# Refining a minibinder against a bacterial GNAT acetyltransferase

The target is a bacterial acetyltransferase of the GNAT family, whose members typically transfer an acetyl group from acetyl-CoA to a substrate.

Target sequence: MEEFMELTYKNIKEISQERLVDLFKSVEWESANYPAQLVQAIKNYGSVFSAWDNDKCVGLVASMDDSIMVAYVHYVLVNPQYQKYGIGKKLMQMMLEHYKDYHKVCLIGVNTAVGFYEHLGFEVNEKAKPMFYLNKNY

The starting design was an 84-residue minibinder: NNIVYENENGKTITDEELDKYAKELLEAMKKKDEKAMDAVLDRAAEKLGYSPADRELLKKRFKKRNPGKMSLESVKMAILFFPQ

Predicted starting complex, target first:
């Protein structure tokens, strides 16, 4: 039996701590362990697009940018129970339209998501490697 | 699935409503009918709570666009997210 669902897409940056933590925990991402910092970080992002099943945040795309030339997409996540509804694609399309006049939009994709990003028009940069300086005392 | 959008002004629009505005806008753009373009954008701006200044910037956004190079989805998003 198939159910109809209403999904609301928003571009707000003020999302409650409870809603953000629930979403990040659903995908087991480490940022859920820093709830106050996560709320503040999201408020400071250049753009934030979110998907909602009523009051439940079920998807998020959040990007940092320089307001002119380059955006870095840092968070791309959809609650695993909601992955059949095209939420990730819709959120990414909203983000790409927002940045359409920018020089480029960058991300670091896990290997299993490369096909998803390539379908959206991203290209793997074979001439570069991601480099992290991890602050071990965080 | 029913899709709804909510903007920074707290205004909502269903995907079906946004579709209607975008299709009307694309038709006016193809005819180069600036009066019809302004009329549909004024209605969309009222629905979405845009300020008078943002309304004029929204109209400027579409004046130099080639409608043959725009998908319906691209037009919908361009209406929805302006001025962000």
């Amino acid at each position: 039996m198939e159910e109809f669902m209403e999904l609301t897409y928003k571009n707000i940056k003020e999302i409650s701590q409870e809603r953000l933590v629930d979403l990040f925990k659903s995908v087991e991402w480490e940022s859920a362990n820093y709830p106050a910092q996560l709320v503040q970080a999201i408020k400071n992002y250049g753009s934030v697009f979110s998907a909602w099943d009523n009051d439940k945040c079920v998807g998020l795309v959040a990007s940092m940018d320089d307001s002119i030339m380059v955006a870095y997409v840092h968070y791309v996540l959809v609650n695993p129970q909601y992955q059949k509804y095209g939420i990730g694609k819709k959120l990414m399309q909203m983000m790409l339209e927002h940045y359409k006049d920018y020089h480029k939009v960058c991300l670091i994709g896990v290997n299993t998501a490369v096909g998803f990003y390539e379908h959206l028009g991203f290209e793997v940069n074979e001439k570069a490697k991601p480099m992290f300086y991890l602050n071990k005392n965080y | 699935n029913n899709i709804v959008y909510e903007n920074e002004n707290g205004k909502t629009i269903t995907d079906e409503e946004l579709d209607k505005y975008a299709k009307e806008l694309l038709e006016a753009m193809k005819k180069k009918d600036e009066k019809a373009m302004d009329a549909v954008l004024d209605r969309a701006a009222e629905k979405l709570g845009y300020s008078p200044a943002d309304r004029e910037l929204l109209k400027k956004r579409f004046k130099k666009r080639n409608p043959g190079k725009m998908s319906l989805e691209s037009v919908k998003m361009a209406i929805l997210f302006f001025p962000q």

The site on the target included a strand running from Glu6 to Lys10 and a helical face bearing Lys90, Gln93, Met94, Glu97 and His98. Phe49 and the loop residues Met5, Asn11, Tyr85 and Lys100 lay nearby. The binder paired its first strand with the target's strand through backbone hydrogen bonds and set its fourth helix against the helical face.

Nothing here was measured: all structures and outcomes came from a structure prediction model. Each round altered the baseline, the best design up to that point, and was compared with it.

## Round 1: E8N + S74Y + Q84L

Predicted affinity fell with E8N + S74Y + Q84L, and the baseline was kept. Binder Asn8 gained a hydrogen bond to target Asn11, and binder Leu84 reached target Phe49 and His98. At binder position 74, serine's hydrogen bond to target Glu97 gave way to tyrosine packing against Glu97 and Lys100, while binder Arg65 lost touch with that lysine. The bulky ring may have displaced the arginine, but no single change could be blamed. New contacts did not guarantee a better design.

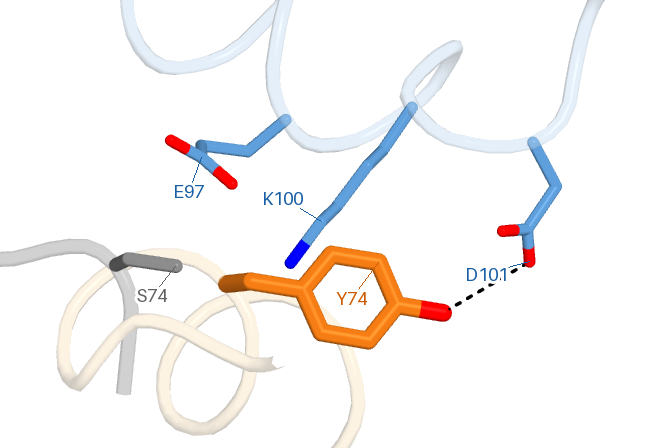
S74Y beside target Glu97, Lys100 and Asp101, with the old side chain in gray, the new one in orange and target residues in blue. Here and below, any dashes link polar atoms that lie close in one sampled model; the text goes by what most predictions agree on, which may be fewer bonds.

## Round 2: E6R

E6R came out behind in the prediction and was dropped. Binder Glu6, in the paired strand, had formed a salt bridge with target Lys10. Arginine preserved the backbone hydrogen bond to target Tyr9 but put a positive charge beside the lysine. Trading attraction for repulsion was the likely cost.

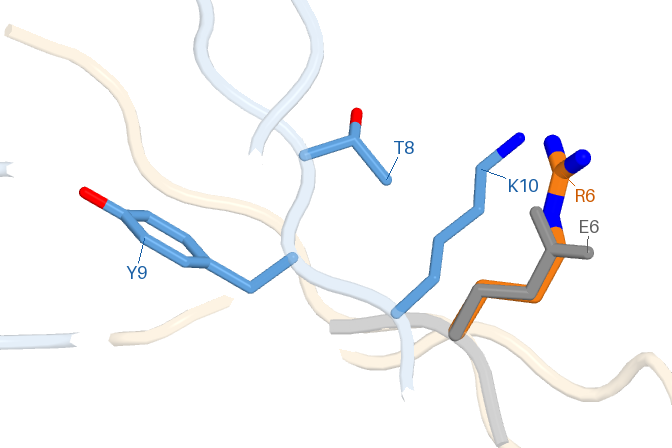
E6R with target Thr8, Tyr9 and Lys10.

## Round 3: E6W + A78R

The pair E6W + A78R gave a predicted loss and was not kept. Binder Trp6 lay against target Lys10 and Ile12 but could not replace the salt bridge. In the fourth helix, binder Arg78 formed a salt bridge with target Glu97, which alanine had only grazed, yet also approached the positive Lys100. Binder Met77 lost its contact with target Met94. Either change could have been responsible.

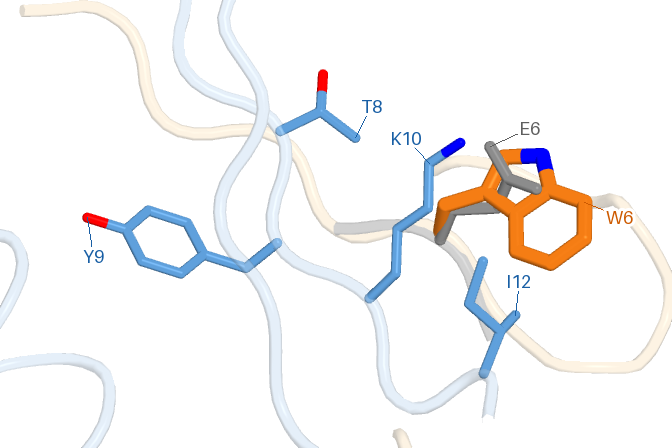
E6W with target Thr8, Tyr9, Lys10 and Ile12.

## Round 4: V4I

V4I left predicted affinity about level, so the baseline stood. Like valine, binder Ile4 rested against target Glu6 and Thr8 and kept the backbone bonds to Leu7 and Tyr9. Both side chains are beta-branched and suit a strand, and the extra carbon found no new partner.

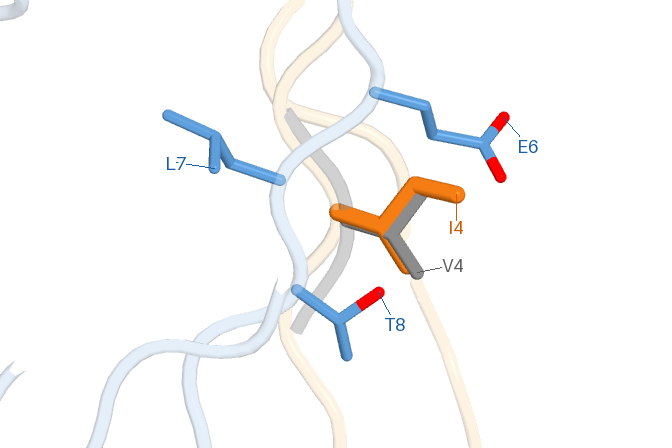
V4I with target Glu6, Leu7 and Thr8.

## Round 5: I3Y + Y5Q + E6Q

With I3Y + Y5Q + E6Q, predicted affinity fell sharply, and the variant was discarded. It could not be placed reliably on the target, so only the old contacts offered clues. Binder Ile3 and Tyr5 had both leaned on target Tyr9, binder Tyr5 had hydrogen-bonded to target Lys90, and binder Glu6 had paired with target Lys10. Altering all three may have removed too much support from the strand.

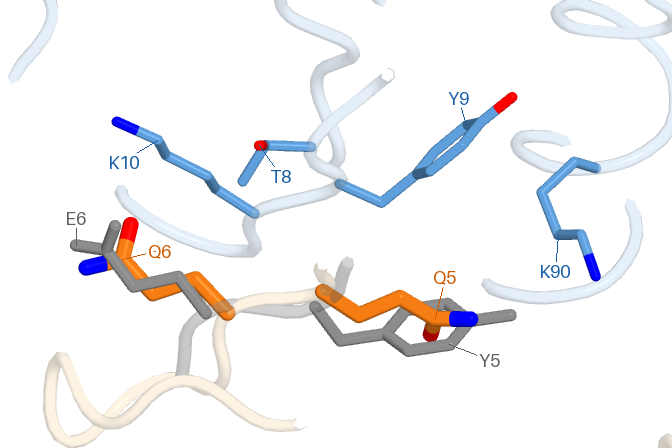
E6Q and Y5Q, superimposed on the baseline's pose, with target Thr8, Tyr9, Lys10 and Lys90.

## Round 6: N1S + E73K + S74P

N1S + E73K + S74P finished behind the baseline in the prediction and was set aside. Serine at the binder's N-terminus gave up asparagine's contact with target Tyr85. Binder Lys73 lost the salt bridge that glutamate had made with target Lys90, and binder Pro74 only brushed target Glu97. The charge reversal was a plausible cause, as was proline's tendency to disturb helices, but their effects were not separated.

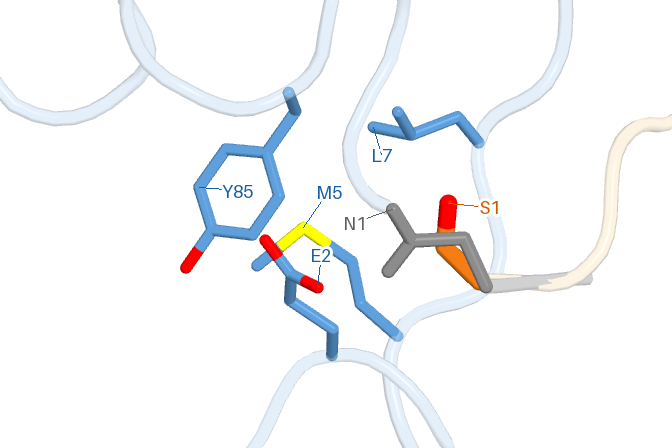
N1S with target Glu2, Met5, Leu7 and Tyr85.

## Round 7: E6N + M77K

A large predicted loss followed E6N + M77K, leaving the baseline in place. No dependable binding arrangement emerged. Binder position 6 lost the charge that had matched target Lys10, while position 77 acquired a charge where methionine had lain against target Met94 and Glu97. Other replacements at position 6 had still docked, which cast suspicion on a lysine beside the nonpolar Met94, without proving it.

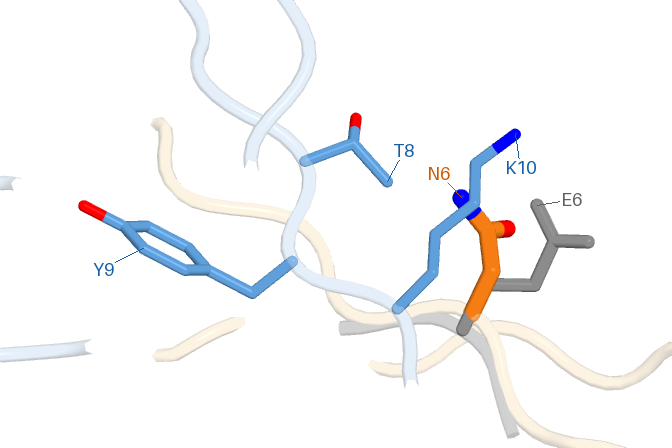
E6N, superimposed on the baseline's pose, with target Thr8, Tyr9 and Lys10.

## Round 8: M77F

Predicted affinity rose with M77F, which became the new baseline. Binder Phe77 kept methionine's contacts with target Met94 and Glu97 and extended to Gln93. Binder Tyr5 now also packed against target Lys90 and Met94, and binder Ala78 against target Glu97. A broad, rigid ring probably covered this helical face better than a flexible chain, since even polar residues offer nonpolar stems to pack against.

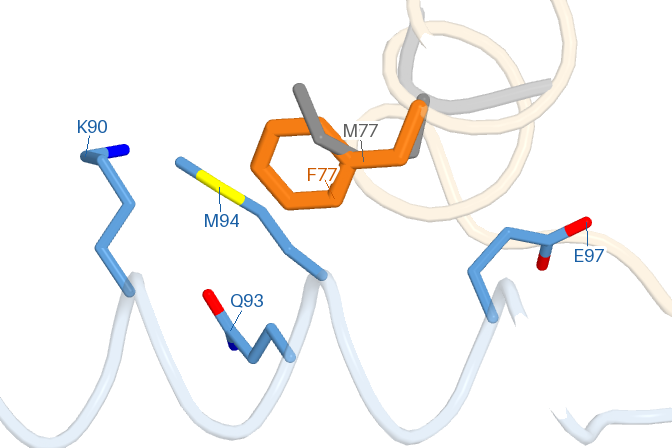
M77F with target Lys90, Gln93, Met94 and Glu97.

## Round 9: N2E + I3W + E6W

N2E + I3W + E6W came out far behind in the prediction and was abandoned. The model found no convincing placement. In the baseline, binder Asn2 had touched target Glu6, so glutamate risked repulsion there. Binder Trp3 added bulk where isoleucine had met target Tyr9, and binder Trp6 gave up the salt bridge to target Lys10. E6W had still docked in round 3, suggesting that the other changes contributed.

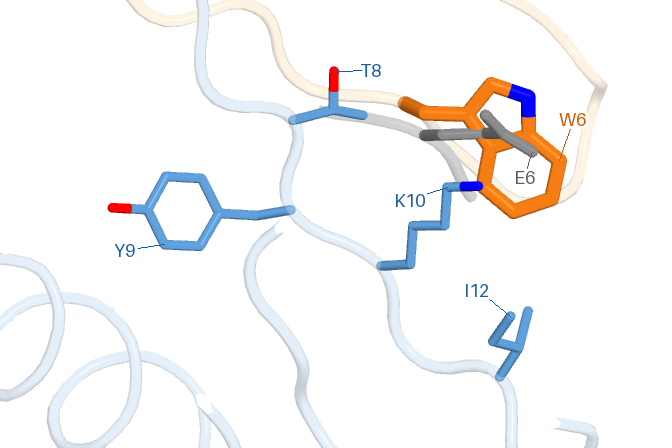
E6W with target Thr8, Tyr9, Lys10 and Ile12.

## Round 10: E8I + R65H + F77L

For E8I + R65H + F77L, the result was a predicted loss, and none was retained. Binder position 8 still only skimmed target Asn11. Binder His65 lost the salt bridge that arginine made with target Glu97 in this baseline. Binder Leu77 touched the same residues as phenylalanine, but the contacts of binder Tyr5 with target Lys90 and binder Ala78 with target Glu97 disappeared. Looser packing, the missing charge pair or both may have mattered.

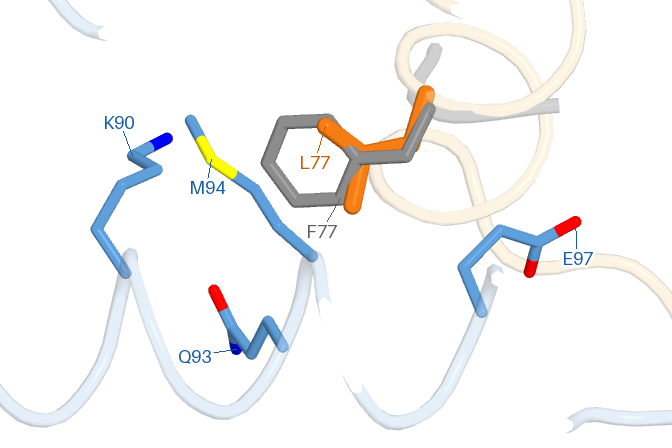
F77L with target Lys90, Gln93, Met94 and Glu97.

## Round 11: S74N

S74N made little difference to predicted affinity and was not adopted. Binder Ser74 had hydrogen-bonded to target Glu97, whereas asparagine made only glancing contact. That bond therefore seemed dispensable, and its removal was an unlikely explanation for the losses in rounds 1 and 6.

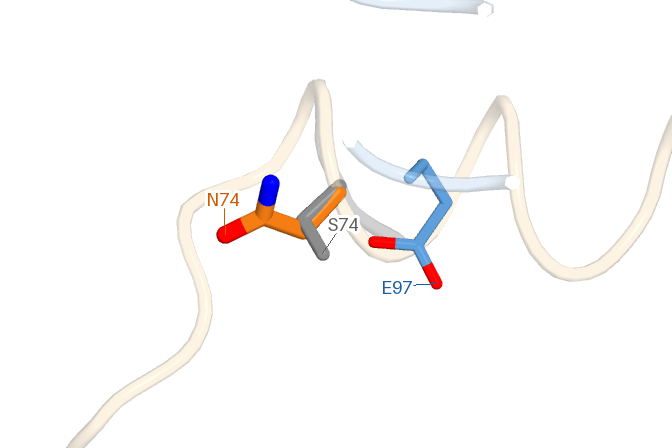
S74N with target Glu97.

## Round 12: N2R + E8Q

N2R + E8Q came out ahead in the prediction, and both changes entered the baseline. Unlike asparagine, binder Arg2 formed a salt bridge with target Glu6 and reached Phe4. Its backbone bonded to target Met5 as well as Leu7. At the strand's other end, binder Gln8 made a backbone hydrogen bond to target Asn11, and in the fourth helix, binder Phe77 added contact with target Lys90. The strand appeared better secured at both ends, though neither change could be credited alone.

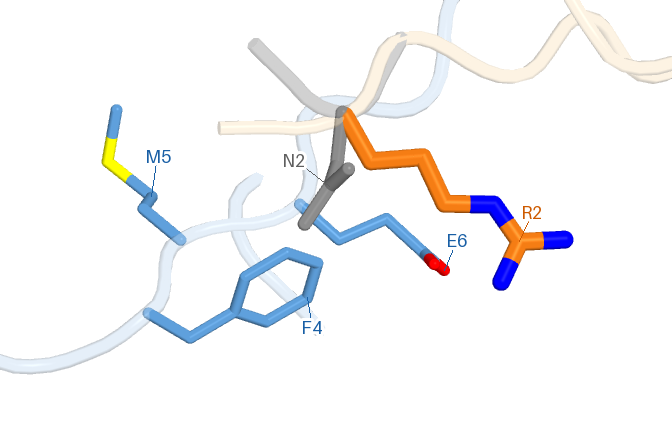
N2R with target Phe4, Met5 and Glu6.

## Round 13: V4T

The prediction was essentially unchanged by V4T, and the baseline kept valine. Binder Thr4 preserved the backbone pairing with target Leu7 and Tyr9, but exchanged packing against Glu6 for a hydrogen bond to Thr8. Threonine has nearly valine's shape, and the trade appeared to be even.

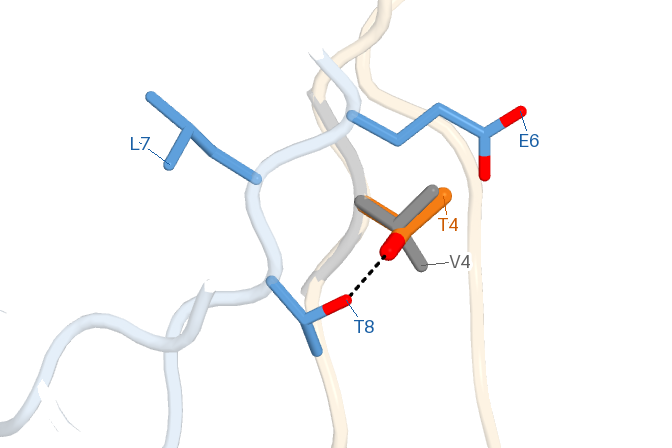
V4T with target Glu6, Leu7 and Thr8.

## Round 14: Y5F + F77W

Y5F + F77W brought a steep fall in predicted affinity and was rejected. Without its hydroxyl, binder Phe5 still touched target Tyr9 and Met94 but no longer Lys90. Binder Trp77 met the same residues as phenylalanine. However, the salt bridge from binder Glu73 to target Lys90 vanished, as did the contact of binder Phe81 with target Lys10. The larger ring may have pushed its neighbors aside, or the hydroxyl may have helped position Lys90. The contacts did not fully explain so large a drop.

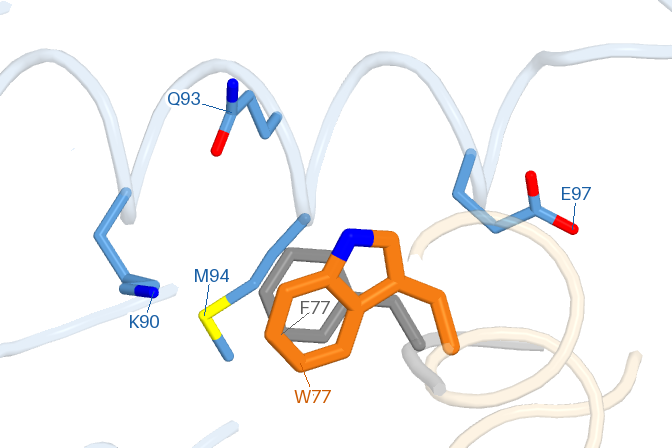
F77W with target Lys90, Gln93, Met94 and Glu97.

## Round 15: F81Y

F81Y produced a predicted loss, so phenylalanine stayed. Binder Phe81, in the fourth helix, had nestled among target Lys10, Asn11, Phe49 and Met94. Tyrosine kept the last two and hydrogen-bonded to the Met94 backbone, but lost Lys10 and Asn11. Accommodating the hydroxyl probably shifted the ring, at a cost that the new bond did not repay.

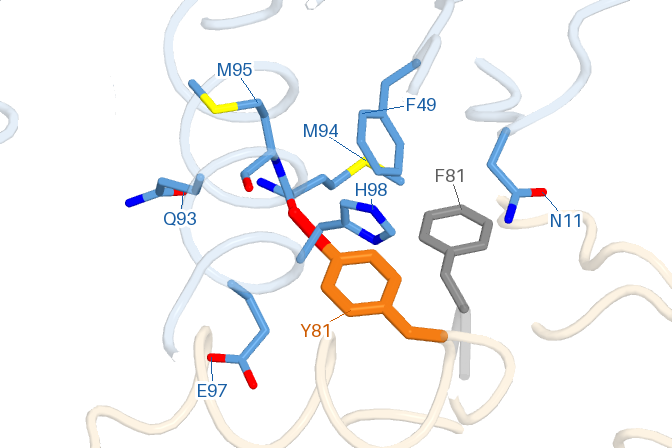
F81Y with target Asn11, Phe49, Gln93, Met94, Met95, Glu97 and His98.

## Round 16: N1V + V4T + L41I

N1V + V4T + L41I yielded a predicted gain, and all three were carried forward. Binder Asn1 had touched target Met5 and hydrogen-bonded to its backbone. Valine instead packed against Met5, Leu7 and Tyr85, a largely nonpolar patch. Binder Thr4 hydrogen-bonded to target Glu6 and Thr8, while binder Arg2 lost its salt bridge to that glutamate and its contact with target Phe4. Position 41, in the binder's second helix, had no lasting target contact before or after. Because V4T alone had been neutral, N1V was a plausible source of the gain, but a combined effect or an indirect role for L41I remained possible.

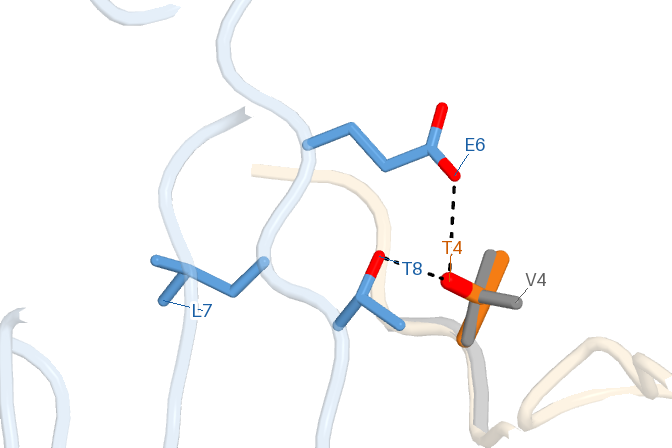
V4T with target Glu6, Leu7 and Thr8.

## The resulting design

The best design overall came from round 16 and carried N1V + N2R + V4T + E8Q + L41I + M77F. It came out far ahead of the start in the prediction, with a confidently modelled interface.

Final sequence: VRITYENQNGKTITDEELDKYAKELLEAMKKKDEKAMDAVIDRAAEKLGYSPADRELLKKRFKKRNPGKMSLESVKFAILFFPQ

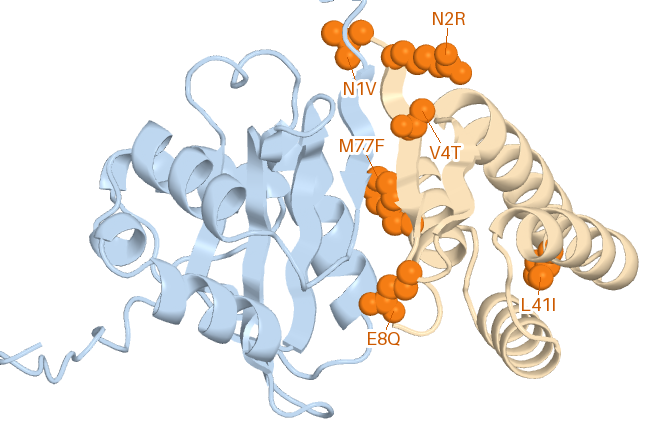
The whole final complex, with the target in pale blue, the binder in pale orange and side chains that differ from the start as orange spheres.

## What the target wants from a binder

The predictions favored a binder strand paired with the target's backbone from Met5 to Tyr9. Binder Ile3 and Tyr5 supported it against target Tyr9, and an acidic residue at binder position 6 suited target Lys10. Position 4 accepted valine, isoleucine or threonine. Nonpolar Val1, positive Arg2 and neutral, polar Gln8 were favored only as parts of combinations.

On the target's helical face, the clearest preference was for phenylalanine at binder positions 77 and 81, both against target Met94. Binder Glu73 and Arg65 supplied complementary charges for target Lys90 and Glu97, although neither was tested alone. Binder position 74 accepted serine or asparagine.

The predictions argued against a positive charge facing target Lys10 and a hydroxyl on the ring at binder position 81. With less certainty, they also disfavored lysine, leucine or tryptophan at binder position 77, and replacing Ile3, Tyr5 or Glu73. Added bulk or an extra hydrogen bond seldom made up for a lost charge pair or disturbed packing.